The target is a nicotinamidase-related amidase from Desulfobotulus, possibly a single domain of that protein.

Target sequence: MNTFLASPCLVVVDVQQRLLTAMEDAQSLVDRCARVIRGAKLLNIPLCFFDQNPHGLGPVLPELRFLASEAPLFTKQHFGGHRHGFFRNWLAENHAGDILICGIEAHVCVAQTAMGLAGDGFRVHVAMDAVASRKSADKEAGLLRMQAFGVFPACVEGLLFEAMGRADVPEFKDFLEIVK

Starting minibinder sequence: DSEEEREELREQLRKFFEAQIEYFERMLEKHGGDEEAVEYLREQLRDFLEIFEYYLEIVEEEEQ

Backbone model:
Amino acid sequence: MNTFLASPCLVVVDVQQRLLTAMEDAQSLVDRCARVIRGAKLLNIPLCFFDQNPHGLGPVLPELRFLASEAPLFTKQHFGGHRHGFFRNWLAENHAGDILICGIEAHVCVAQTAMGLAGDGFRVHVAMDAVASRKSADKEAGLLRMQAFGVFPACVEGLLFEAMGRADVPEFKDFLEIVK
Amino acid sequence: DSEEEREELREQLRKFFEAQIEYFERMLEKHGGDEEAVEYLREQLRDFLEIFEYYLEIVEEEEQ
Repeated sequence: MNTFLASPCLVVVDVQQRLLTAMEDAQSLVDRCARVIRGAKLLNIPLCFFDQNPHGLGPVLPELRFLASEAPLFTKQHFGGHRHGFFRNWLAENHAGDILICGIEAHVCVAQTAMGLAGDGFRVHVAMDAVASRKSADKEAGLLRMQAFGVFPACVEGLLFEAMGRADVPEFKDFLEIVK
Repeated sequence: DSEEEREELREQLRKFFEAQIEYFERMLEKHGGDEEAVEYLREQLRDFLEIFEYYLEIVEEEEQ
């Protein structure tokens, strides 16, 4: 197992129905999140969902949620998910080293979760093409802030190829269908 | 066709419910002697049940 990611876990942040209606390119975000979720499933990367105030903001988009029905859901009222106790236990159970993050909003819940985990010693990677904000300028500010804090900017395809690591295994054909 | 799609959605919803409840049970077994953790679990369970009902309504609304 010679990958650049050590015990990776995927965290899908707040991709909720009512938040999505305010995003500029919601369909592109949803498509990218679906790819990373499918890739994580194929590669046996543990994944979880967060939602924020689901009574007010609606559920995680069913189209994404049910790609990984057995993945846990952690409900939060704090913007950052990093201190959610059951989430922290889940990370420990999976021996998490590298954290892959996607979702919304890039400059709020994604940023606070990513920076909080980086501050706690995890290697955190943000999939820049699988995050969104209501305004593109806010997304850019969030990405710059995360990078300055030690979060590694990445993209869905790059992270999945890092996790896959090699092309000479049976899973590679299915992998290519996910990323292309 | 539509009935098959609806049944598939119900199965995915069942899987979601079962997996989440099993996770809460593990957390209760592991941390149930801690009053603060139990209160946190109670809050998480309440939120989960609301979300489950929301998904259930979506599945039922796609019925004609």

All structures and outcomes here were computed by a structure prediction model, not measured, and real binding may differ.

The first candidate made the substitutions Q20R and Y23M in the binder's first helix. Gln20 had rested against the target's Leu73 and hydrogen-bonded to its backbone, while Tyr23 had packed on the target's Phe74 and Phe86 and bonded to the Phe86 backbone. Predicted affinity fell sharply, and the model could not place the binder reliably. Losing a backbone bond and an aromatic contact together may explain this, though the shares cannot be separated. The starting sequence remained the working design.

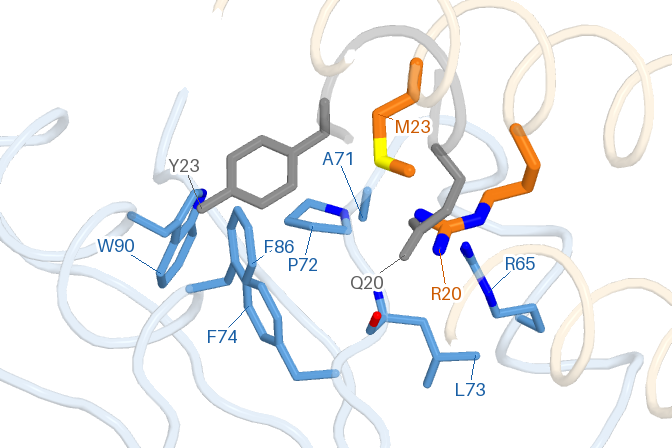
Q20R and Y23M near the target's Leu73, Phe74 and Phe86, with old side chains in gray, new ones in orange and target residues in blue. Dashes in these pictures mark polar contacts in a single prediction; the text follows the consensus of the predictions, so the two can differ.

Q12E and Q20F also lay in the first helix, where Gln12 had touched the target's Phe66 and hydrogen-bonded to Ser69, and Gln20 had held the target's Leu73. This candidate scored below the working design. Glu12 preserved the glutamine's contacts, but Phe20, whose ring cannot form the backbone hydrogen bond, found no lasting partner. The binder's Tyr23, Phe24 and Met27 also lost contacts around the target's Phe86 and Asn89, suggesting that the helix sat less well.

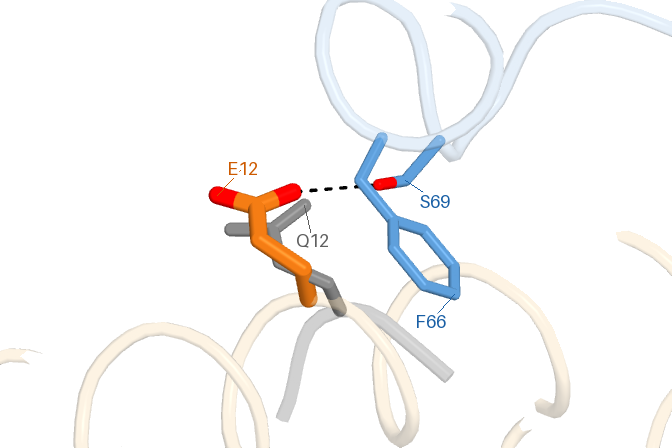
Q12E beside the target's Phe66 and Ser69.

In the second helix, I51S replaced an isoleucine that had packed against the target's Pro54 and Leu73. Predicted binding was reduced, and no dependable binding pose emerged. A small, polar serine probably could not cover these nonpolar side chains as isoleucine had.

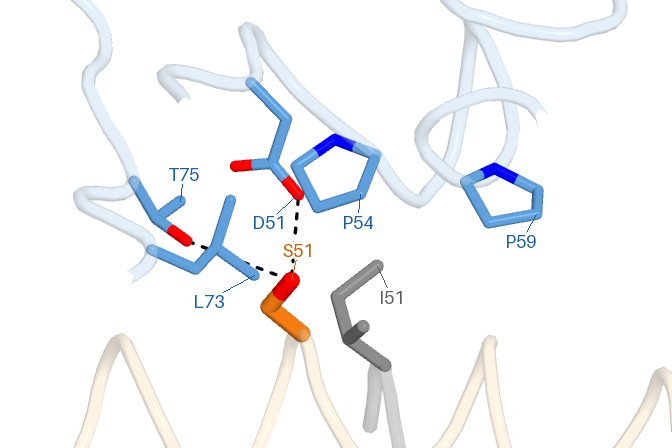
I51S with the target's Pro54, Pro59 and Leu73.

H31F changed a histidine late in the first helix that had only grazed the target's Asn89. Predicted affinity rose. Phe31 packed against that asparagine, although the binder's Phe24 lost contact with the target's Phe86. The slightly larger, nonpolar ring may have fitted this edge more closely, and phenylalanine also tends to suit helices better than histidine. H31F was carried into the working design.

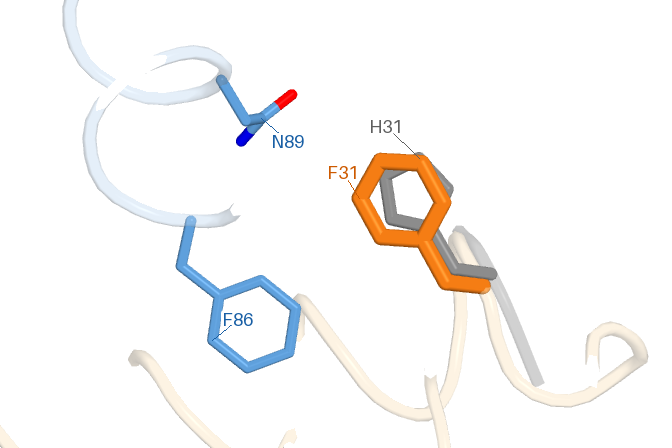
H31F near the target's Phe86 and Asn89.

Y23F was paired with K30T. Tyr23 had lain on the target's Phe74 and Phe86 and bonded to the Phe86 backbone, and Lys30 had hydrogen-bonded to the target's Asn89. Predicted binding was essentially unchanged, and neither substitution was kept. Phe23 gave up the hydrogen bond but retained the aromatic packing and also reached the target's Trp90, while Thr30 just brushed Asn89. The ring at position 23 seemed to matter more than its hydroxyl, unless the added packing offset the lost bonds.

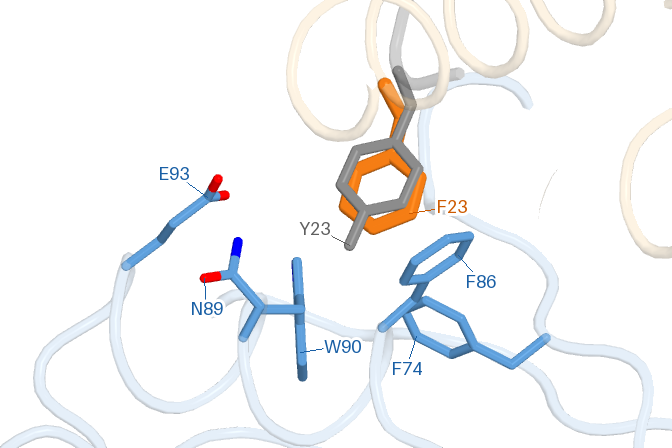
Y23F among the target's Phe74, Phe86 and Trp90.

A37G and Q44Y altered the second helix. Ala37 had made only glancing contact with the target's Phe86, whereas Gln44 had packed on that ring and hydrogen-bonded to the target's His84 and Thr75 backbone. The candidate was far inferior by the score, with its position on the target left uncertain. A bulky tyrosine was unlikely to reproduce the bridging bonds of the glutamine amide, and glycine may also have weakened the helix.

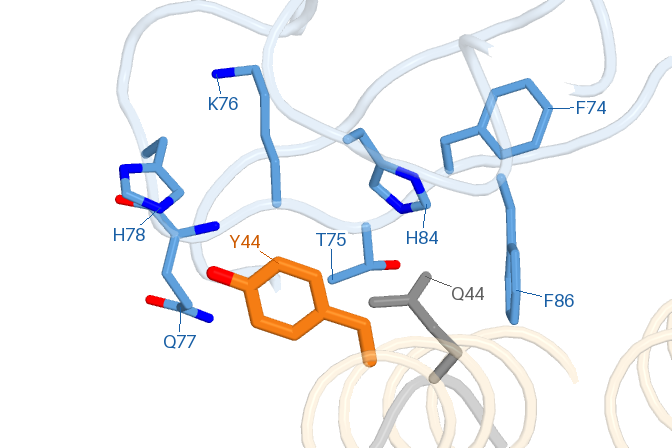
Q44Y, overlaid on the earlier design's pose, with the target's Thr75, His84 and Phe86.

Q12L was tested alone, replacing the glutamine that had packed on the target's Phe66 and Ser69 and hydrogen-bonded to the serine. Predicted affinity was lower. Leu12 still met Phe66, but could bond to Ser69 only through its own backbone. The position apparently benefited from a side chain offering a polar tip as well as a packing surface.

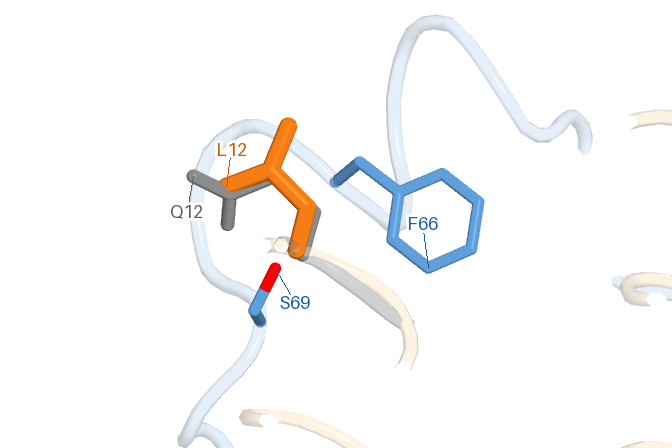
Q12L next to the target's Phe66 and Ser69.

Q20V came with E50S. Gln20 had lain against the target's Pro72 and Leu73 and bonded to the Leu73 backbone, and Glu50, in the second helix, had scarcely reached the target's His55. Predicted binding was greatly reduced, and the model settled on no convincing arrangement. Valine is short, cannot make that bond and suits helices poorly, so it was the likelier cause, although E50S was not tested separately.

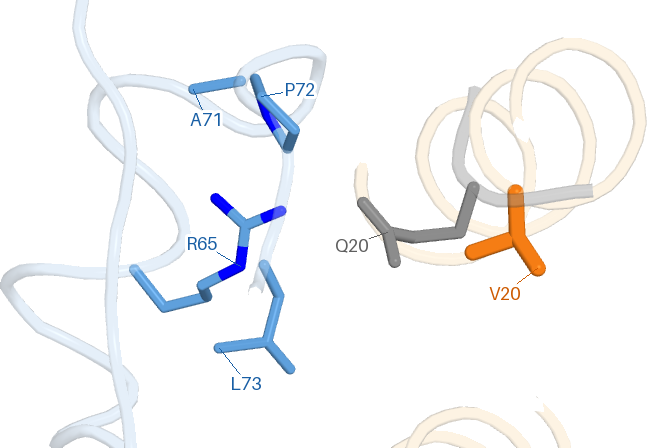
Q20V, overlaid on the earlier design's pose, near the target's Pro72 and Leu73.

I51M put methionine in place of the isoleucine that had packed on the target's Pro54 and Leu73. Predicted affinity dropped steeply. Met51 left both partners and only skimmed the target's Pro59. The first helix's contacts shifted too: Gln12 lost the target's Ser69, and Gln20 stopped packing on Leu73 and gained a bond to the target's Ala71 backbone. Together with I51S, this suggested that the site needed isoleucine's compact, branched shape as well as its hydrophobicity.

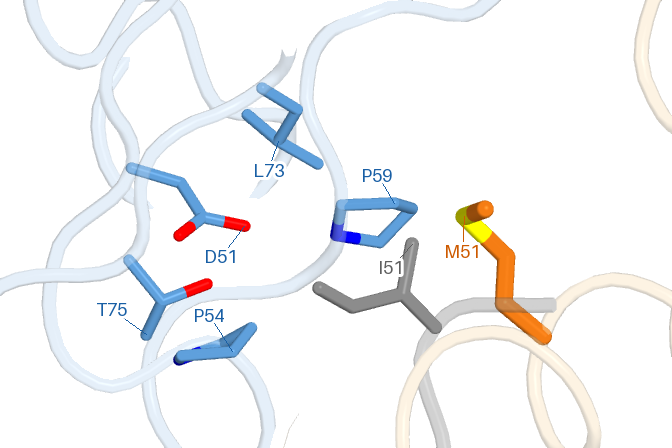
I51M with the target's Pro54, Pro59 and Leu73.

K30Q and Y54E changed one residue on each helix. Lys30 had hydrogen-bonded to the target's Asn89, and Tyr54 had rested on the target's Pro59. The candidate scored about level with the working design and was not adopted. Gln30 kept the hydrogen bond, while Glu54 stayed on Pro59 and formed a salt bridge with the target's Arg18. That gain may have been offset nearby, where the binder's Ile51 traded the target's Leu73 for Pro59 and its Tyr55 lost the target's Pro62.

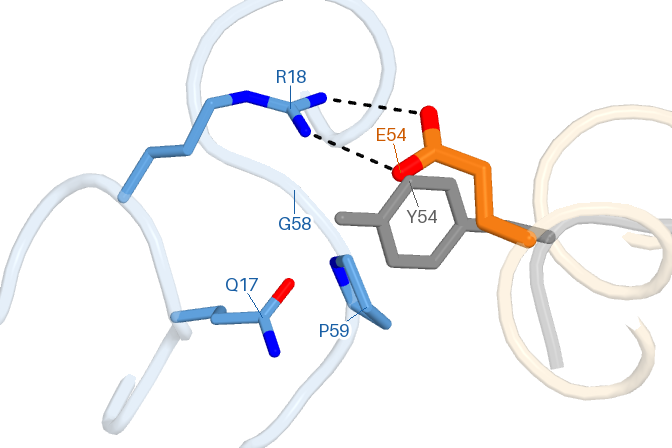
Y54E near the target's Arg18 and Pro59.

Q20L was combined with Y55R. Gln20 had contacted the target's Pro72 and Leu73, with its bond to the Leu73 backbone. Tyr55, in the second helix, had nestled among the target's Pro59, Pro62, Arg65 and Phe66 and hydrogen-bonded to the Val60 backbone. Predicted affinity was much lower, and no trustworthy pose was found. Either change could have been responsible, since leucine lacks the amide and arginine would exchange a well-enclosed ring for a positive charge near the target's Arg65.

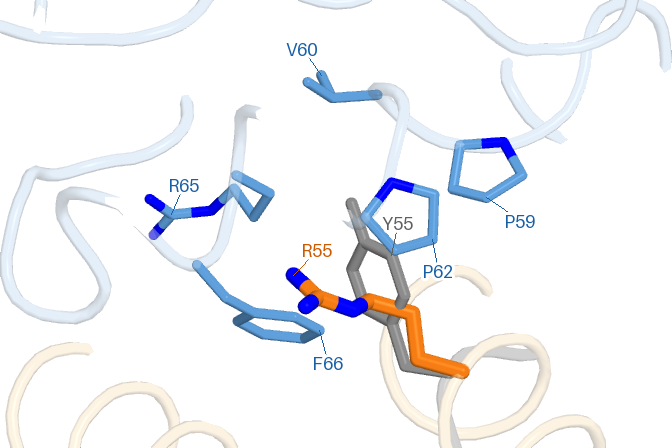
Y55R, overlaid on the earlier design's pose, among the target's Pro59, Val60, Pro62, Arg65 and Phe66.

A19L and R26A both fell in the first helix, where Ala19 had sat against the target's Glu70 and Arg26 had formed a salt bridge with the target's Glu93. The pair scored far below the working design and left the binder without a well-defined placement. Leucine may have been too large for a spot that alanine already filled, while R26A removed a favorable charge pair.

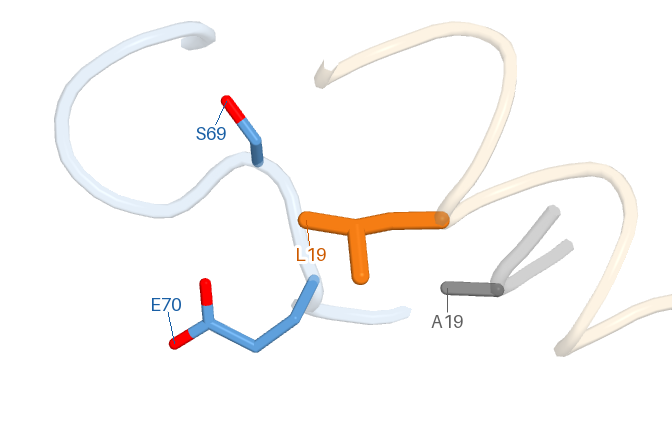
A19L beside the target's Ser69 and Glu70.

Another first-helix candidate joined K15M to Q20M. Lys15 had lightly touched the target's Ser69 and Glu70, and Gln20 had packed on the target's Pro72 and Leu73 while bonding to the Leu73 backbone. Predicted affinity fell heavily, and the modelled pose was unreliable. Methionine is close to glutamine in size but lacks its amide, which pointed to the hydrogen bond as the important feature. Removing a positive charge near the target's Glu70 may have added to the loss.

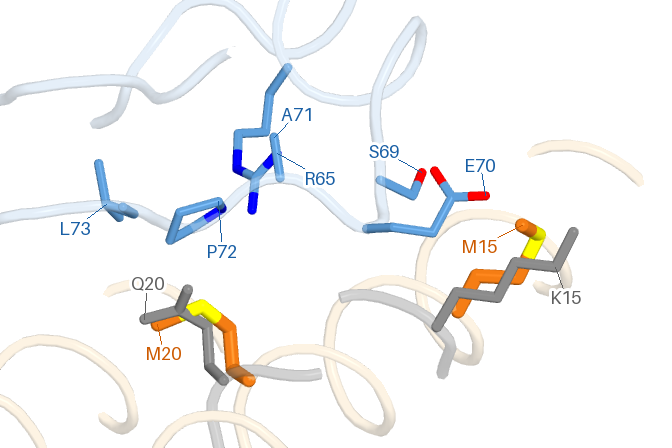
Q20M and K15M near the target's Ser69, Glu70, Pro72 and Leu73.

F24Y and E50V involved residues with little part in the interface. Phe24, in the first helix, no longer had a consistent target contact, and Glu50, in the second, only brushed the target's His55. Predicted binding was improved, and both substitutions entered the working design. Tyr24 made faint contact with the target's Leu73, and Val50 had no stable partner. Elsewhere, the binder's Gln12 backbone and Phe16 gained contacts with the target's Ser69. The substituted residues' own contacts did not explain the gain, which may have come from a small adjustment of the helices.

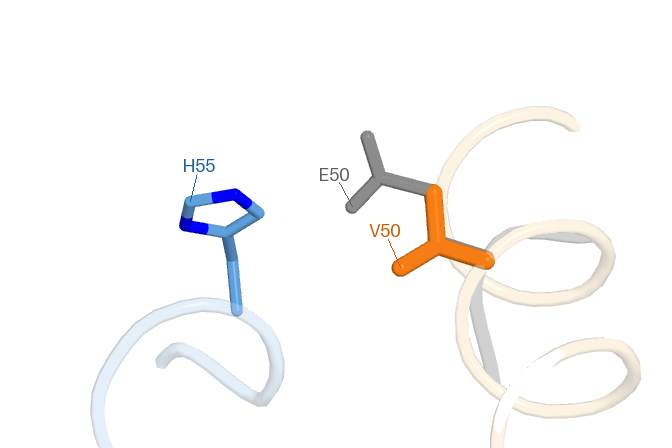
E50V near the target's His55.

L13S and Y54N replaced a leucine that had packed on the target's Phe66 and a tyrosine that had packed on the target's Pro59. By the score, this candidate was markedly inferior. Ser13 hardly reached Phe66, which the binder's Leu9 now contacted, and Asn54 remained on Pro59. Farther away, the binder's Gln44 lost its bond to the target's His84. Two smaller, polar residues probably weakened the nonpolar cover at this end of the interface, but neither could be blamed individually.

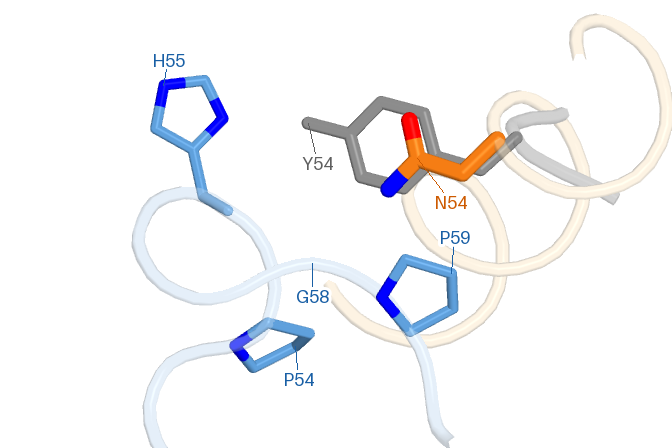
Y54N with the target's Gly58 and Pro59.

Y40L and I58M lay toward opposite ends of the second helix. Tyr40 had packed on the target's His84 and Phe86 and hydrogen-bonded to the histidine, and Ile58 had touched the target's Pro62. Predicted affinity was higher, so both were carried forward. Leu40 kept the packing without the hydrogen bond, and Met58 stayed on Pro62. The binder's Asp47 gained contact with the target's Pro54, while its Ile51 lost the target's Leu73. Both new residues favor helices and may have helped this one seat better, though the contacts gave no clear explanation.

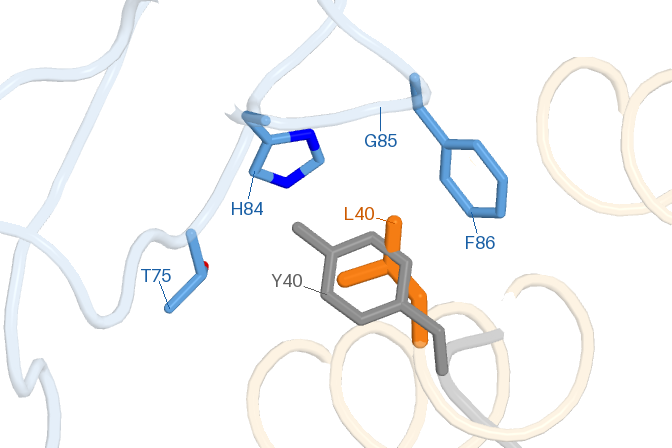
Y40L against the target's His84 and Phe86.

L13V and A19S made modest changes in the first helix, where Leu13 by now only grazed the target's Phe66 and Ala19 lay against the target's Glu70. Predicted binding stayed about the same, and the working design was retained. Val13 and the binder's Leu9 packed on Phe66, and Ser19 kept the Glu70 contact. The binder's Ile51 regained the target's Leu73, while its Phe16 lost the target's Ser69. Keeping position 13 nonpolar and position 19 small probably made the pair tolerable.

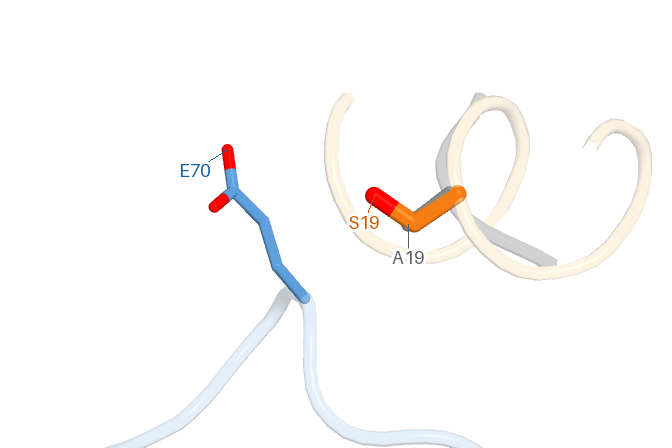
A19S beside the target's Glu70.

Q12N was accompanied by F16H, a helical turn away. Gln12 had packed on the target's Phe66 and Ser69 and bonded to the serine, and Phe16 had spanned the target's Arg65, Phe66, Ser69 and Leu73. The candidate scored below the working design. Asn12 retained the Phe66 contact and the Ser69 bond, and the binder's Lys15 came to rest on the target's Glu70. His16 packed on and hydrogen-bonded to Arg65 but lost the other partners. The new bond probably could not make up for phenylalanine's broad nonpolar contact.

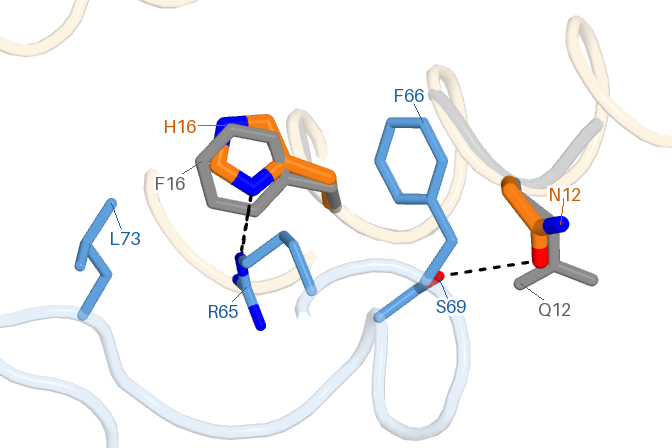
F16H and Q12N with the target's Arg65, Phe66, Ser69 and Leu73.

The best design overall carried F24Y, H31F, Y40L, E50V and I58M. Its predicted affinity was much higher than that of the starting design, and its interface was modelled with confidence. In this structure, Val50 packed on the target's His55 and Tyr54 hydrogen-bonded to the target's Arg18.

Final sequence: DSEEEREELREQLRKFFEAQIEYYERMLEKFGGDEEAVELLREQLRDFLVIFEYYLEMVEEEEQ

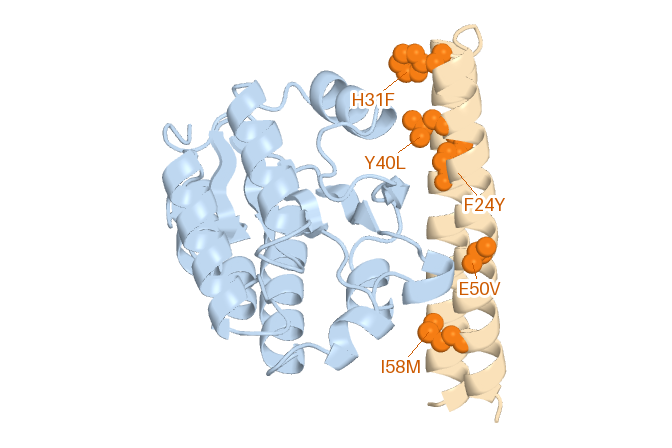
The whole final complex, with the target in pale blue, the binder in pale orange and the side chains that differ from the start as orange spheres.

The predictions favored keeping the central contacts and refining their margins. On the binder, that meant Phe16 and Tyr55 around the target's Arg65 and Phe66, a compact, branched Ile51 on the target's Pro54, and an aromatic ring at position 23 against the target's Phe74 and Phe86. They also favored glutamines at binder positions 12, 20 and 44, bonding respectively to the target's Ser69, its Leu73 backbone, and its Thr75 backbone and His84. Every candidate that replaced Gln20 scored below the working design, although each carried a second substitution. Among these positions, only 12 and 51 were tested alone.

Toward the edges, the predictions favored Phe31 on the target's Asn89 and, as pairs, Tyr24 with Val50 and Leu40 with Met58. Binder positions 30 and 54 tolerated some polar alternatives. The results argued for a nonpolar residue at 13, a small one at 19, and keeping Arg26 opposite the target's Glu93. They weighed against replacing the bonding glutamines with hydrophobic residues, reshaping Ile51, or giving up broad nonpolar packing for a new hydrogen bond.